Biochemist: The target is the protein with UniProt accession Q10081.

Target sequence: MSNLEFVYKYFNSLDVKELYDIYLLRTNVFVVEQKCAYPEVDEIDLKCGHLMLRNANGKLVAYARLIPEQQQTVRIGRVVVDPDERKNGYGRKLMLQALETSKQEFSSSKTFVLSSQEYAQPLYRSVGFKKCSDAYLEDGIPHVEMRLEL

Starting antibody Fv: VH: EVQLLESGGGLVQPGGSLRLSCAASGFTFSSYAMSWVRQAPGKGLEWVSSISGSGDSTYYADSVKGRFTISRDNSKNTLYLQMNSLRAEDTAVYYCARTTDEGYTYYHMDVWGQGTTVTVSS VL: QAVLTQPASLSASPGASASLTCTLRSGINVGTYRIYWYQQKPGSPPQYLLRYKSDSDKQQGSGVPSRFSGSKDASANAGILLISGLQSEDEADYYCMIWYSLAWVFGGGTKLTVL

Predicted structure:
Amino acid sequence: MSNLEFVYKYFNSLDVKELYDIYLLRTNVFVVEQKCAYPEVDEIDLKCGHLMLRNANGKLVAYARLIPEQQQTVRIGRVVVDPDERKNGYGRKLMLQALETSKQEFSSSKTFVLSSQEYAQPLYRSVGFKKCSDAYLEDGIPHVEMRLEL
Amino acid sequence: EVQLLESGGGLVQPGGSLRLSCAASGFTFSSYAMSWVRQAPGKGLEWVSSISGSGDSTYYADSVKGRFTISRDNSKNTLYLQMNSLRAEDTAVYYCARTTDEGYTYYHMDVWGQGTTVTVSS
Amino acid sequence: QAVLTQPASLSASPGASASLTCTLRSGINVGTYRIYWYQQKPGSPPQYLLRYKSDSDKQQGSGVPSRFSGSKDASANAGILLISGLQSEDEADYYCMIWYSLAWVFGGGTKLTVL
């Protein structure tokens, strides 16, 4: 716990091992575990920030991407915790750090948004997000938009 | 040569108003965020307000919110600070500063004026 | 509780090193923040020295000697300005600054005396 390390890099600053670790974690969870047969890697990855949580052994245990959008808004996406590392509170730690990192790296940002599956809403509410849409389908799965205003 | 020249300081009574100006030259004014920073006699630096290059975003210290208004006229290369409901604790030298930014991120204040003095005294 | 806390004064001998601290309040993690440092001599506006977030995210101000450097002490939740090889002209007030909650925030400043 005390040996956790957050690492944040914009895409162009990632090294090849960091990129490998990110895509391994994302594909194992979103494609393999969740069985989403949609392209996991997209062009947004080239134009956003990447927030990594590593444990004392250097293992990537949680990840999120931070996407600057118009109107002083940052979208937090691809929020994921390694399946073997769940129940350690890393999801909440990741979200708190994602908000703080976004305020620093996107200094003008006033609004934070995400698209949440139903099961994840309690996590996002615990860090201050509020539901702001009706349900909609994203890759065939129900989602809601959630928002935090500064 | 980049220059910032503040003006409009003076003596004013509590509850009064004053408008500061900062004339900018030597750079593309609309490309830079701008800030006001003040320093009370014998005290440290206190950030007052900032405005984006376009003027679309403004930011205020809690101590001045609702009383001070930052603005800019990019056609005149001039930054303004309208100060209302002045209090004794607003007494300070007021500096105009150019704030560097790179896309979404603000960075340091790289060019400062020499300041203009505001004294709020009955 | 102040967002940034600096000691009011610090003294050091010529040729020695001075380590100036800028402590962030509880609940704000220094690791996330770029710490900006300014020097101010009597009768003059402040001058930018450097900024530091990490060894891969730092910047020296134009014309600022390399004996000025930035770092962090994570256990103390503090930014550090190190001045090595102190010279008499380094006697000045030093301010740290961060962008926090849509505002620039300065520390209270440290008066460095070179004896």
């Amino acid at each position: 716990m005390s040996n956790l390390e957050f690492v944040y890099k914009y895409f162009n600053s990632l090294d090849v091992k960091e990129l490998y670790d990110i895509y391994l974690l994302r594909t194992n969870v979103f494609v393999v575990e969740q069985k989403c047969a949609y392209p996991e890697v997209d062009e947004i990855d080239l134009k956003c920030g990447h927030l990594m949580l590593r444990n004392a052994n250097g293992k990537l245990v949680a990840y999120a991407r931070l996407i600057p959008e118009q109107q002083q808004t940052v979208r937090i996406g691809r929020v994921v915790v390694d399946p073997d590392e769940r129940k350690n509170g890393y999801g909440r730690k990741l979200m708190l750090q994602a908000l703080e990192t976004s305020k620093q790296e996107f200094s003008s940002s006033k609004t934070f948004v995400l698209s949440s599956q139903e099961y994840a809403q309690p996590l996002y509410r615990s860090v201050g997000f509020k539901k702001c849409s009706d349900a909609y389908l994203e890759d065939g799965i129900p989602h809601v938009e959630m928002r935090l205003e500064l | 040569e980049v220059q910032l020249l503040e003006s409009g300081g003076g003596l004013v009574q509590p509850g009064g108003s004053l408008r500061l100006s900062c004339a900018a030259s030597g750079f593309t004014f609309s490309s830079y965020a701008m800030s006001w920073v003040r320093q009370a006699p014998g005290k440290g630096l206190e950030w007052v307000s900032s405005i984006s290059g376009s003027g679309d975003s403004t930011y205020y210290a809690d101590s001045v919110k609702g009383r001070f208004t930052i603005s800019r006229d990019n056609s005149k290369n001039t930054l303004y600070l309208q100060m209302n409901s002045l209090r004794a604790e607003d007494t300070a030298v007021y500096y105009c500063a150019r704030t560097t930014d790179e896309g979404y991120t603000y960075y340091h204040m790289d060019v400062w004026g020499q300041g203009t003095t505001v004294t709020v005294s009955s | 509780q102040a967002v940034l806390t600096q000691p009011a004064s610090l003294s050091a001998s010529p040729g020695a090193s001075a380590s100036l601290t800028c402590t962030l309040r509880s609940g704000i993690n220094v690791g996330t923040y770029r710490i900006y440092w300014y020097q101010q001599k009597p009768g003059s506006p402040p001058q930018y020295l450097l900024r530091y977030k990490s060894d891969s995210d730092k910047q020296q101000g134009s014309g600022v000697p390399s004996r000025f450097s930035g770092s962090k002490d994570a256990s103390a939740n503090a930014g550090i300005l190190l001045i090595s090889g102190l010279q008499s002209e380094d006697e000045a007030d030093y301010y740290c600054m961060i962008w926090y909650s849509l505002a620039w925030v300065f520390g209270g400043g440290t008066k460095l005396t070179v004896l």

Structural biologist: Every structure and outcome here is predicted, and none comes from a measurement.

Biochemist: Numbering sequentially along each chain, the first step changes heavy-chain S to Y at position 57 and light-chain W to F at position 99. What happens?

Structural biologist: Heavy-chain S57 hydrogen-bonds to target Q72. Light-chain W99 rests against target S107 and hydrogen-bonds to its backbone, while its own backbone bonds to target Q104. Predicted binding is far weaker, so the start remains the incumbent, our best design so far. No reliable pose emerges. Tyrosine may be too long to replace serine, and phenylalanine lacks tryptophan's hydrogen-bond donor, but either substitution could be responsible.

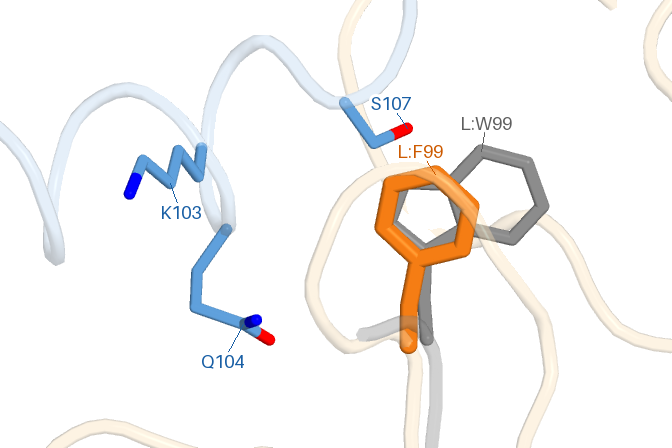
Light-chain W to F at position 99, old side chain gray and new orange, with target K103, Q104 and S107 in blue. In every panel, a dashed line is a polar contact in that particular model; some don't hold up in repeat predictions, and the text doesn't count them.

Biochemist: What about heavy-chain Y to T at position 59 and Y to Q at position 106?

Structural biologist: Y59 grazes target Q72, S108 and K110. Y106 lies against target S107 and S108, its backbone bonding to S107. Predicted affinity falls sharply, and the pose is again uncertain. Losing one or both rings may remove support for this target loop.

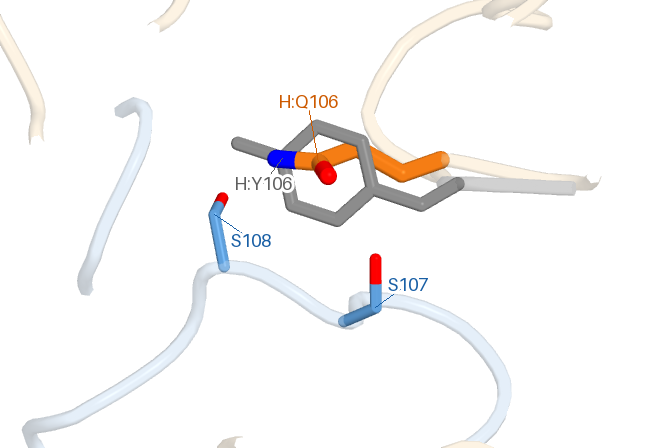
Heavy-chain Y to Q at position 106, with target S107 and S108.

Biochemist: And heavy-chain T to E at position 100 with E to T at position 102?

Structural biologist: Both sit in CDR-H3 without lasting target contact. The pair scores far above the incumbent and replaces it. Neither new residue engages the target, though contact with target S108 passes from heavy-chain Y106 to light-chain L102. That hardly explains the gain; moving the negative charge might favor a useful CDR-H3 shape.

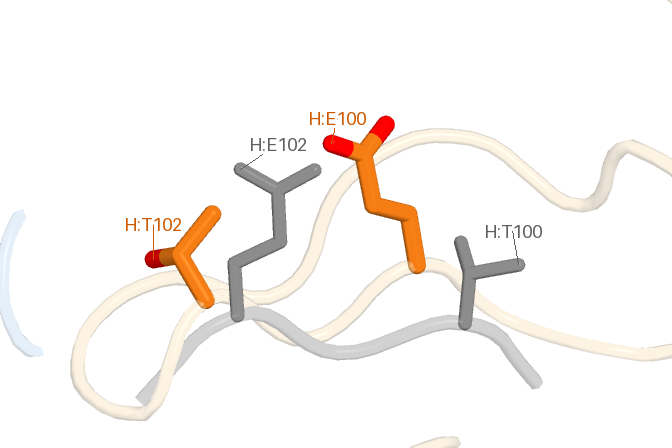
Heavy-chain T to E at position 100 and E to T at position 102.

Biochemist: Next come heavy-chain S to V at position 50 and E to I at position 100, plus light-chain K to E at position 58.

Structural biologist: None of the old residues touches the target consistently. Predicted binding is much weaker, and the incumbent stays. The replacements make no stable contact either. Heavy-chain Y59 gains contacts, but heavy-chain Y104 and Y106 lose their packing against target P68 and S107, respectively. The effect looks indirect and cannot be assigned to one substitution.

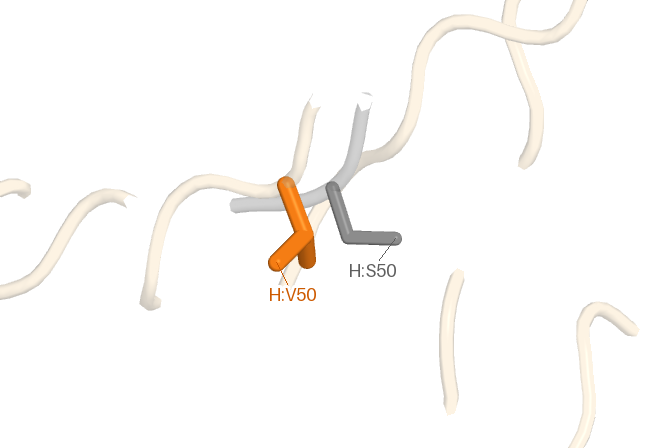
Heavy-chain S to V at position 50.

Biochemist: How does heavy-chain Y to W at position 107 fare?

Structural biologist: This CDR-H3 tyrosine has no persistent target partner. The variant scores far below the incumbent. Tryptophan finds no partner either, while light-chain L102 loses target S108 and K110, and the backbones of heavy-chain G103 and Y104 bond to S108. The larger ring probably rearranges the neighboring loops.

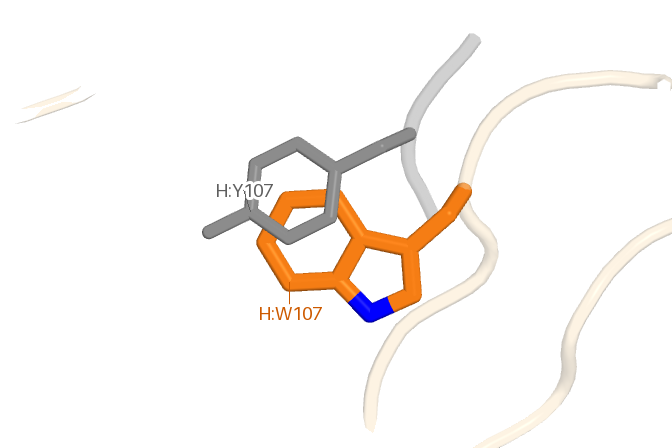
Heavy-chain Y to W at position 107.

Biochemist: Suppose heavy-chain S to V at position 50 accompanies light-chain K to E at position 58 and L to F at position 102?

Structural biologist: Only light-chain L102, in CDR-L3, holds the target, at S108 and K110. Predicted affinity falls, so nothing is kept. Phenylalanine reaches target K103, K110 and L150, but light-chain W99 loses its bond to target S107, and heavy-chain Y104 leaves target P68. Such losses may outweigh the gains, whichever substitution causes them.

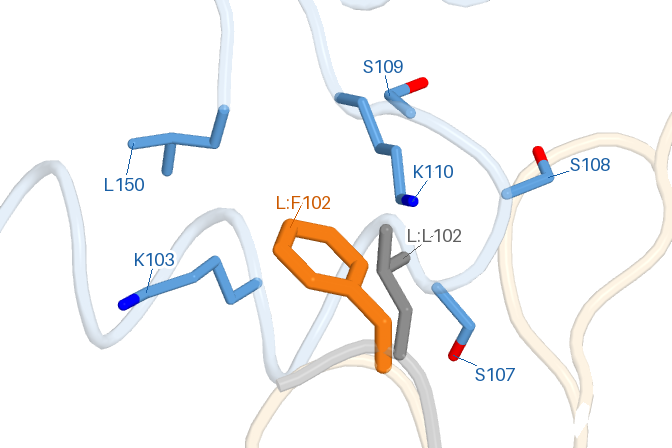
Light-chain L to F at position 102, with target K103, S108, K110 and L150.

Biochemist: What of heavy-chain S to I at position 50, with light-chain S to N at position 101 and L to Y at position 102?

Structural biologist: The serines lack regular target contacts, and the leucine meets target S108 and K110. Predicted binding is slightly stronger, making this the incumbent. Light-chain Y102 nestles against target K103, S109, K110 and L150 and hydrogen-bonds to the S109 backbone. Heavy-chain Y59 also gains a bond to the target S108 backbone. Tyrosine plausibly suits this spot, offering a ring to the leucine and the lysines' hydrocarbon stems, and a hydroxyl for hydrogen bonding. The other two substitutions form no lasting contacts but may contribute.

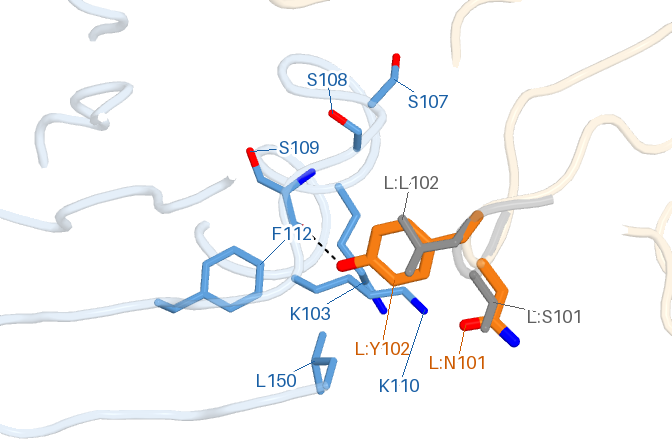
Light-chain L to Y at position 102 and S to N at position 101, with target K103, S109, K110 and L150.

Biochemist: This step is all light-chain: K to E at position 58, N to T at position 101 and Y to F at position 102.

Structural biologist: Of these, only Y102 engages the target, through that packing and backbone bond. The result scores below the incumbent. Phenylalanine covers target S107 through K110 and L150, but loses K103 and the bond to S109. That suggests the hydroxyl matters, although the accompanying substitutions cloud the comparison.

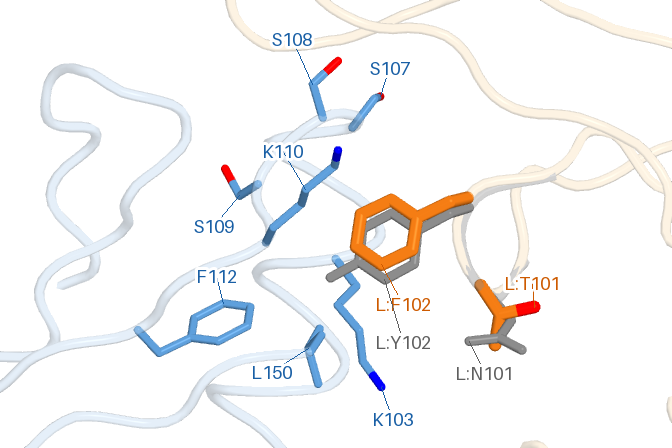
Light-chain Y to F at position 102 and N to T at position 101, with target K103, S107 through K110, and L150.

Biochemist: What follows from heavy-chain I to L at position 50 and H to Y at position 108, with light-chain N to S at position 101?

Structural biologist: None has a regular target partner beforehand. Predicted binding is weaker, and the incumbent stands. The new residues also lack partners. Heavy-chain Y59 loses its bond to target S108, while the light-chain R34 backbone gains one to target Q104. This exchange does not clearly explain the decline.

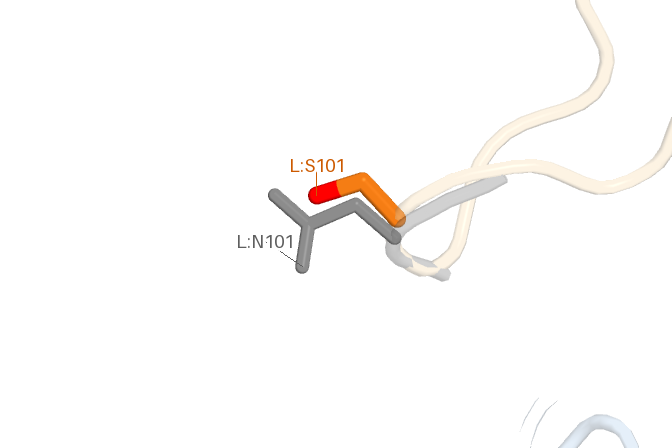
Light-chain N to S at position 101.

Biochemist: And light-chain I to Y at position 28?

Structural biologist: I28 lies in CDR-L1, without sustained target contact. Predicted affinity falls, so isoleucine stays. Tyrosine brushes target E100, while light-chain T32 and Y33 lose their packing there and heavy-chain S57 loses its bond to target Q72. Despite new contacts elsewhere, the bulkier residue seems to unsettle the loop's fit against the target helix.

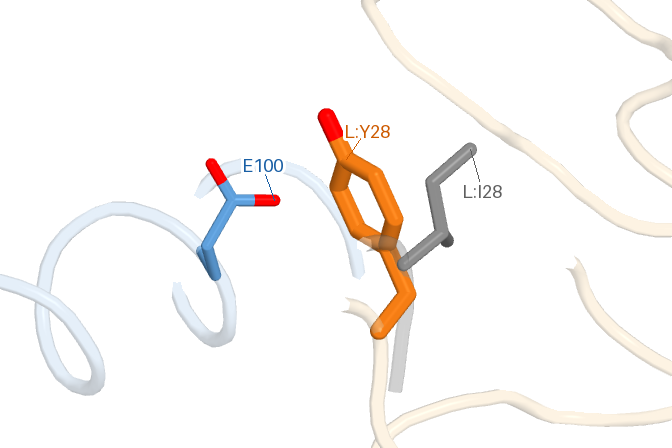
Light-chain I to Y at position 28, with target E100.

Biochemist: Now take heavy-chain I to L at position 50, with light-chain K to E at position 58 and N to S at position 101.

Structural biologist: All three start without stable target contacts. The design scores about level with the incumbent, which is retained. No contacts appear, and heavy-chain Y59 again loses its bond to target S108, suggesting that bond is dispensable.

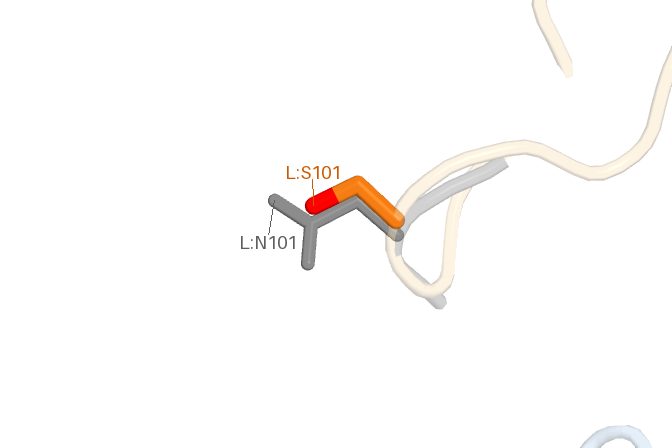
Light-chain N to S at position 101.

Biochemist: How about heavy-chain E to I at position 100 with light-chain N to S at position 101?

Structural biologist: Neither old residue holds the target. Predicted binding is slightly weaker, and the pair is dropped. The contacts are unchanged and offer no explanation. So small a decline suggests that this isoleucine alone does not account for the fourth step's large loss.

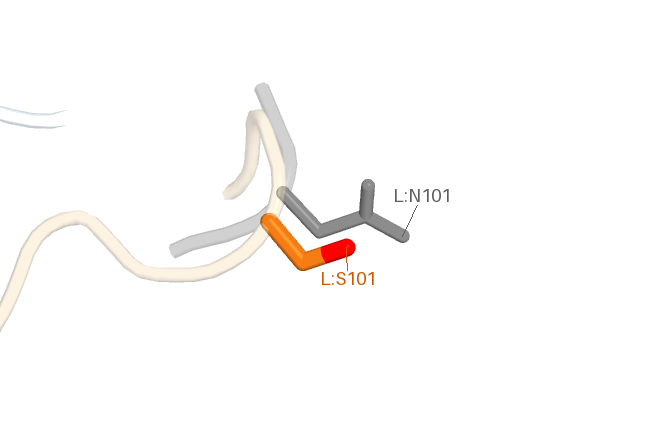
Light-chain N to S at position 101.

Biochemist: What does heavy-chain I to L at position 50 do alone?

Structural biologist: I50, in CDR-H2, has no consistent contact with the target. Predicted affinity rises slightly, giving a new incumbent. Leucine makes none either, and the bond from heavy-chain Y59 to target S108 disappears. The contacts do not explain the gain; leucine may fit better within the antibody.

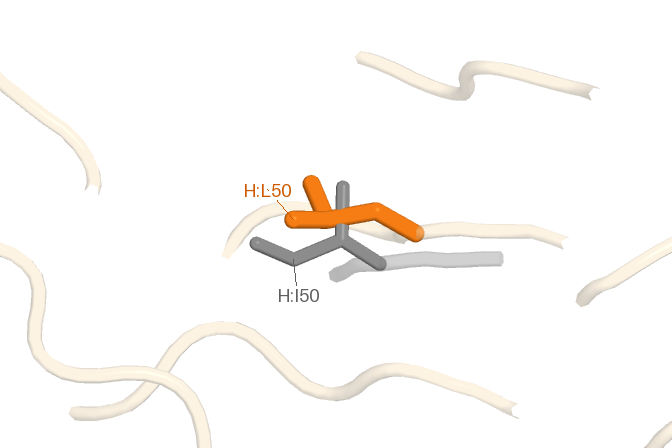
Heavy-chain I to L at position 50.

Biochemist: And light-chain N to S at position 101 on that background?

Structural biologist: Here N101 just skims target K103. Predicted binding is essentially unchanged, so asparagine stays. Serine gives up that touch, and heavy-chain Y106 loses its packing against target S108, apparently at little cost. This variant differs from the ninth step's only at heavy-chain position 108, which implicates the tyrosine there in that earlier decline.

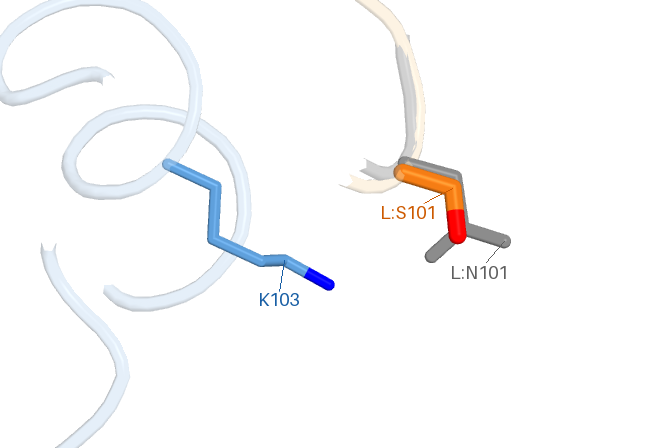
Light-chain N to S at position 101, with target K103.

Biochemist: Which design is best overall?

Structural biologist: The thirteenth step's, which scores far above the start and has a confidently predicted interface. It carries heavy-chain L50, E100 and T102, and light-chain N101 and Y102.

Its sequence: VH: EVQLLESGGGLVQPGGSLRLSCAASGFTFSSYAMSWVRQAPGKGLEWVSLISGSGDSTYYADSVKGRFTISRDNSKNTLYLQMNSLRAEDTAVYYCARTEDTGYTYYHMDVWGQGTTVTVSS VL: QAVLTQPASLSASPGASASLTCTLRSGINVGTYRIYWYQQKPGSPPQYLLRYKSDSDKQQGSGVPSRFSGSKDASANAGILLISGLQSEDEADYYCMIWYNYAWVFGGGTKLTVL

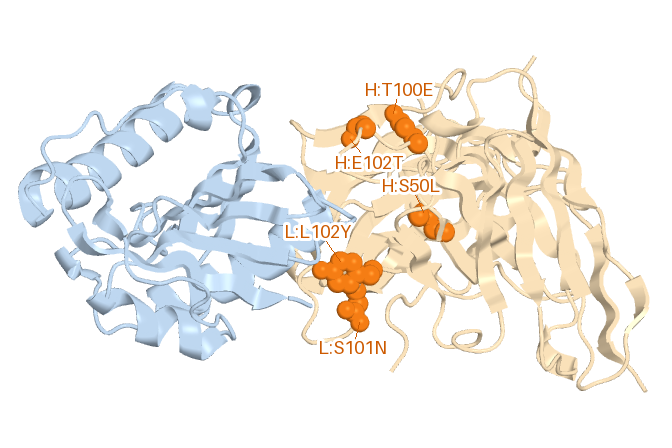
The whole final complex, target pale blue and binder pale orange, with side chains that differ from the start as orange spheres.

Biochemist: So what does this target want from a binder?

Structural biologist: The predictions favor aromatic residues and backbone hydrogen bonds around the target loop from F106 to K110. Heavy-chain Y104 and Y106 and light-chain W99 all bond with target S107. Light-chain position 102 appears to prefer tyrosine, which reaches target L150 and bonds to the S109 backbone.

Along the target helix, they favor polar and positive partners: light-chain T32 for Q97, light-chain Y33 for E100, and light-chain R34 and K53 for salt bridges to E105. Small hydroxyl-bearing residues complete the site, with heavy-chain T105 bonding to the target E105 backbone and heavy-chain S57 to target Q72.

Behind the interface, they favor heavy-chain E100 with T102, the largest gain, and more modestly heavy-chain L50. They disfavor bulkier rings at heavy-chain positions 107 and 108 and light-chain position 28, along with the combinations that replace light-chain W99 or heavy-chain Y106.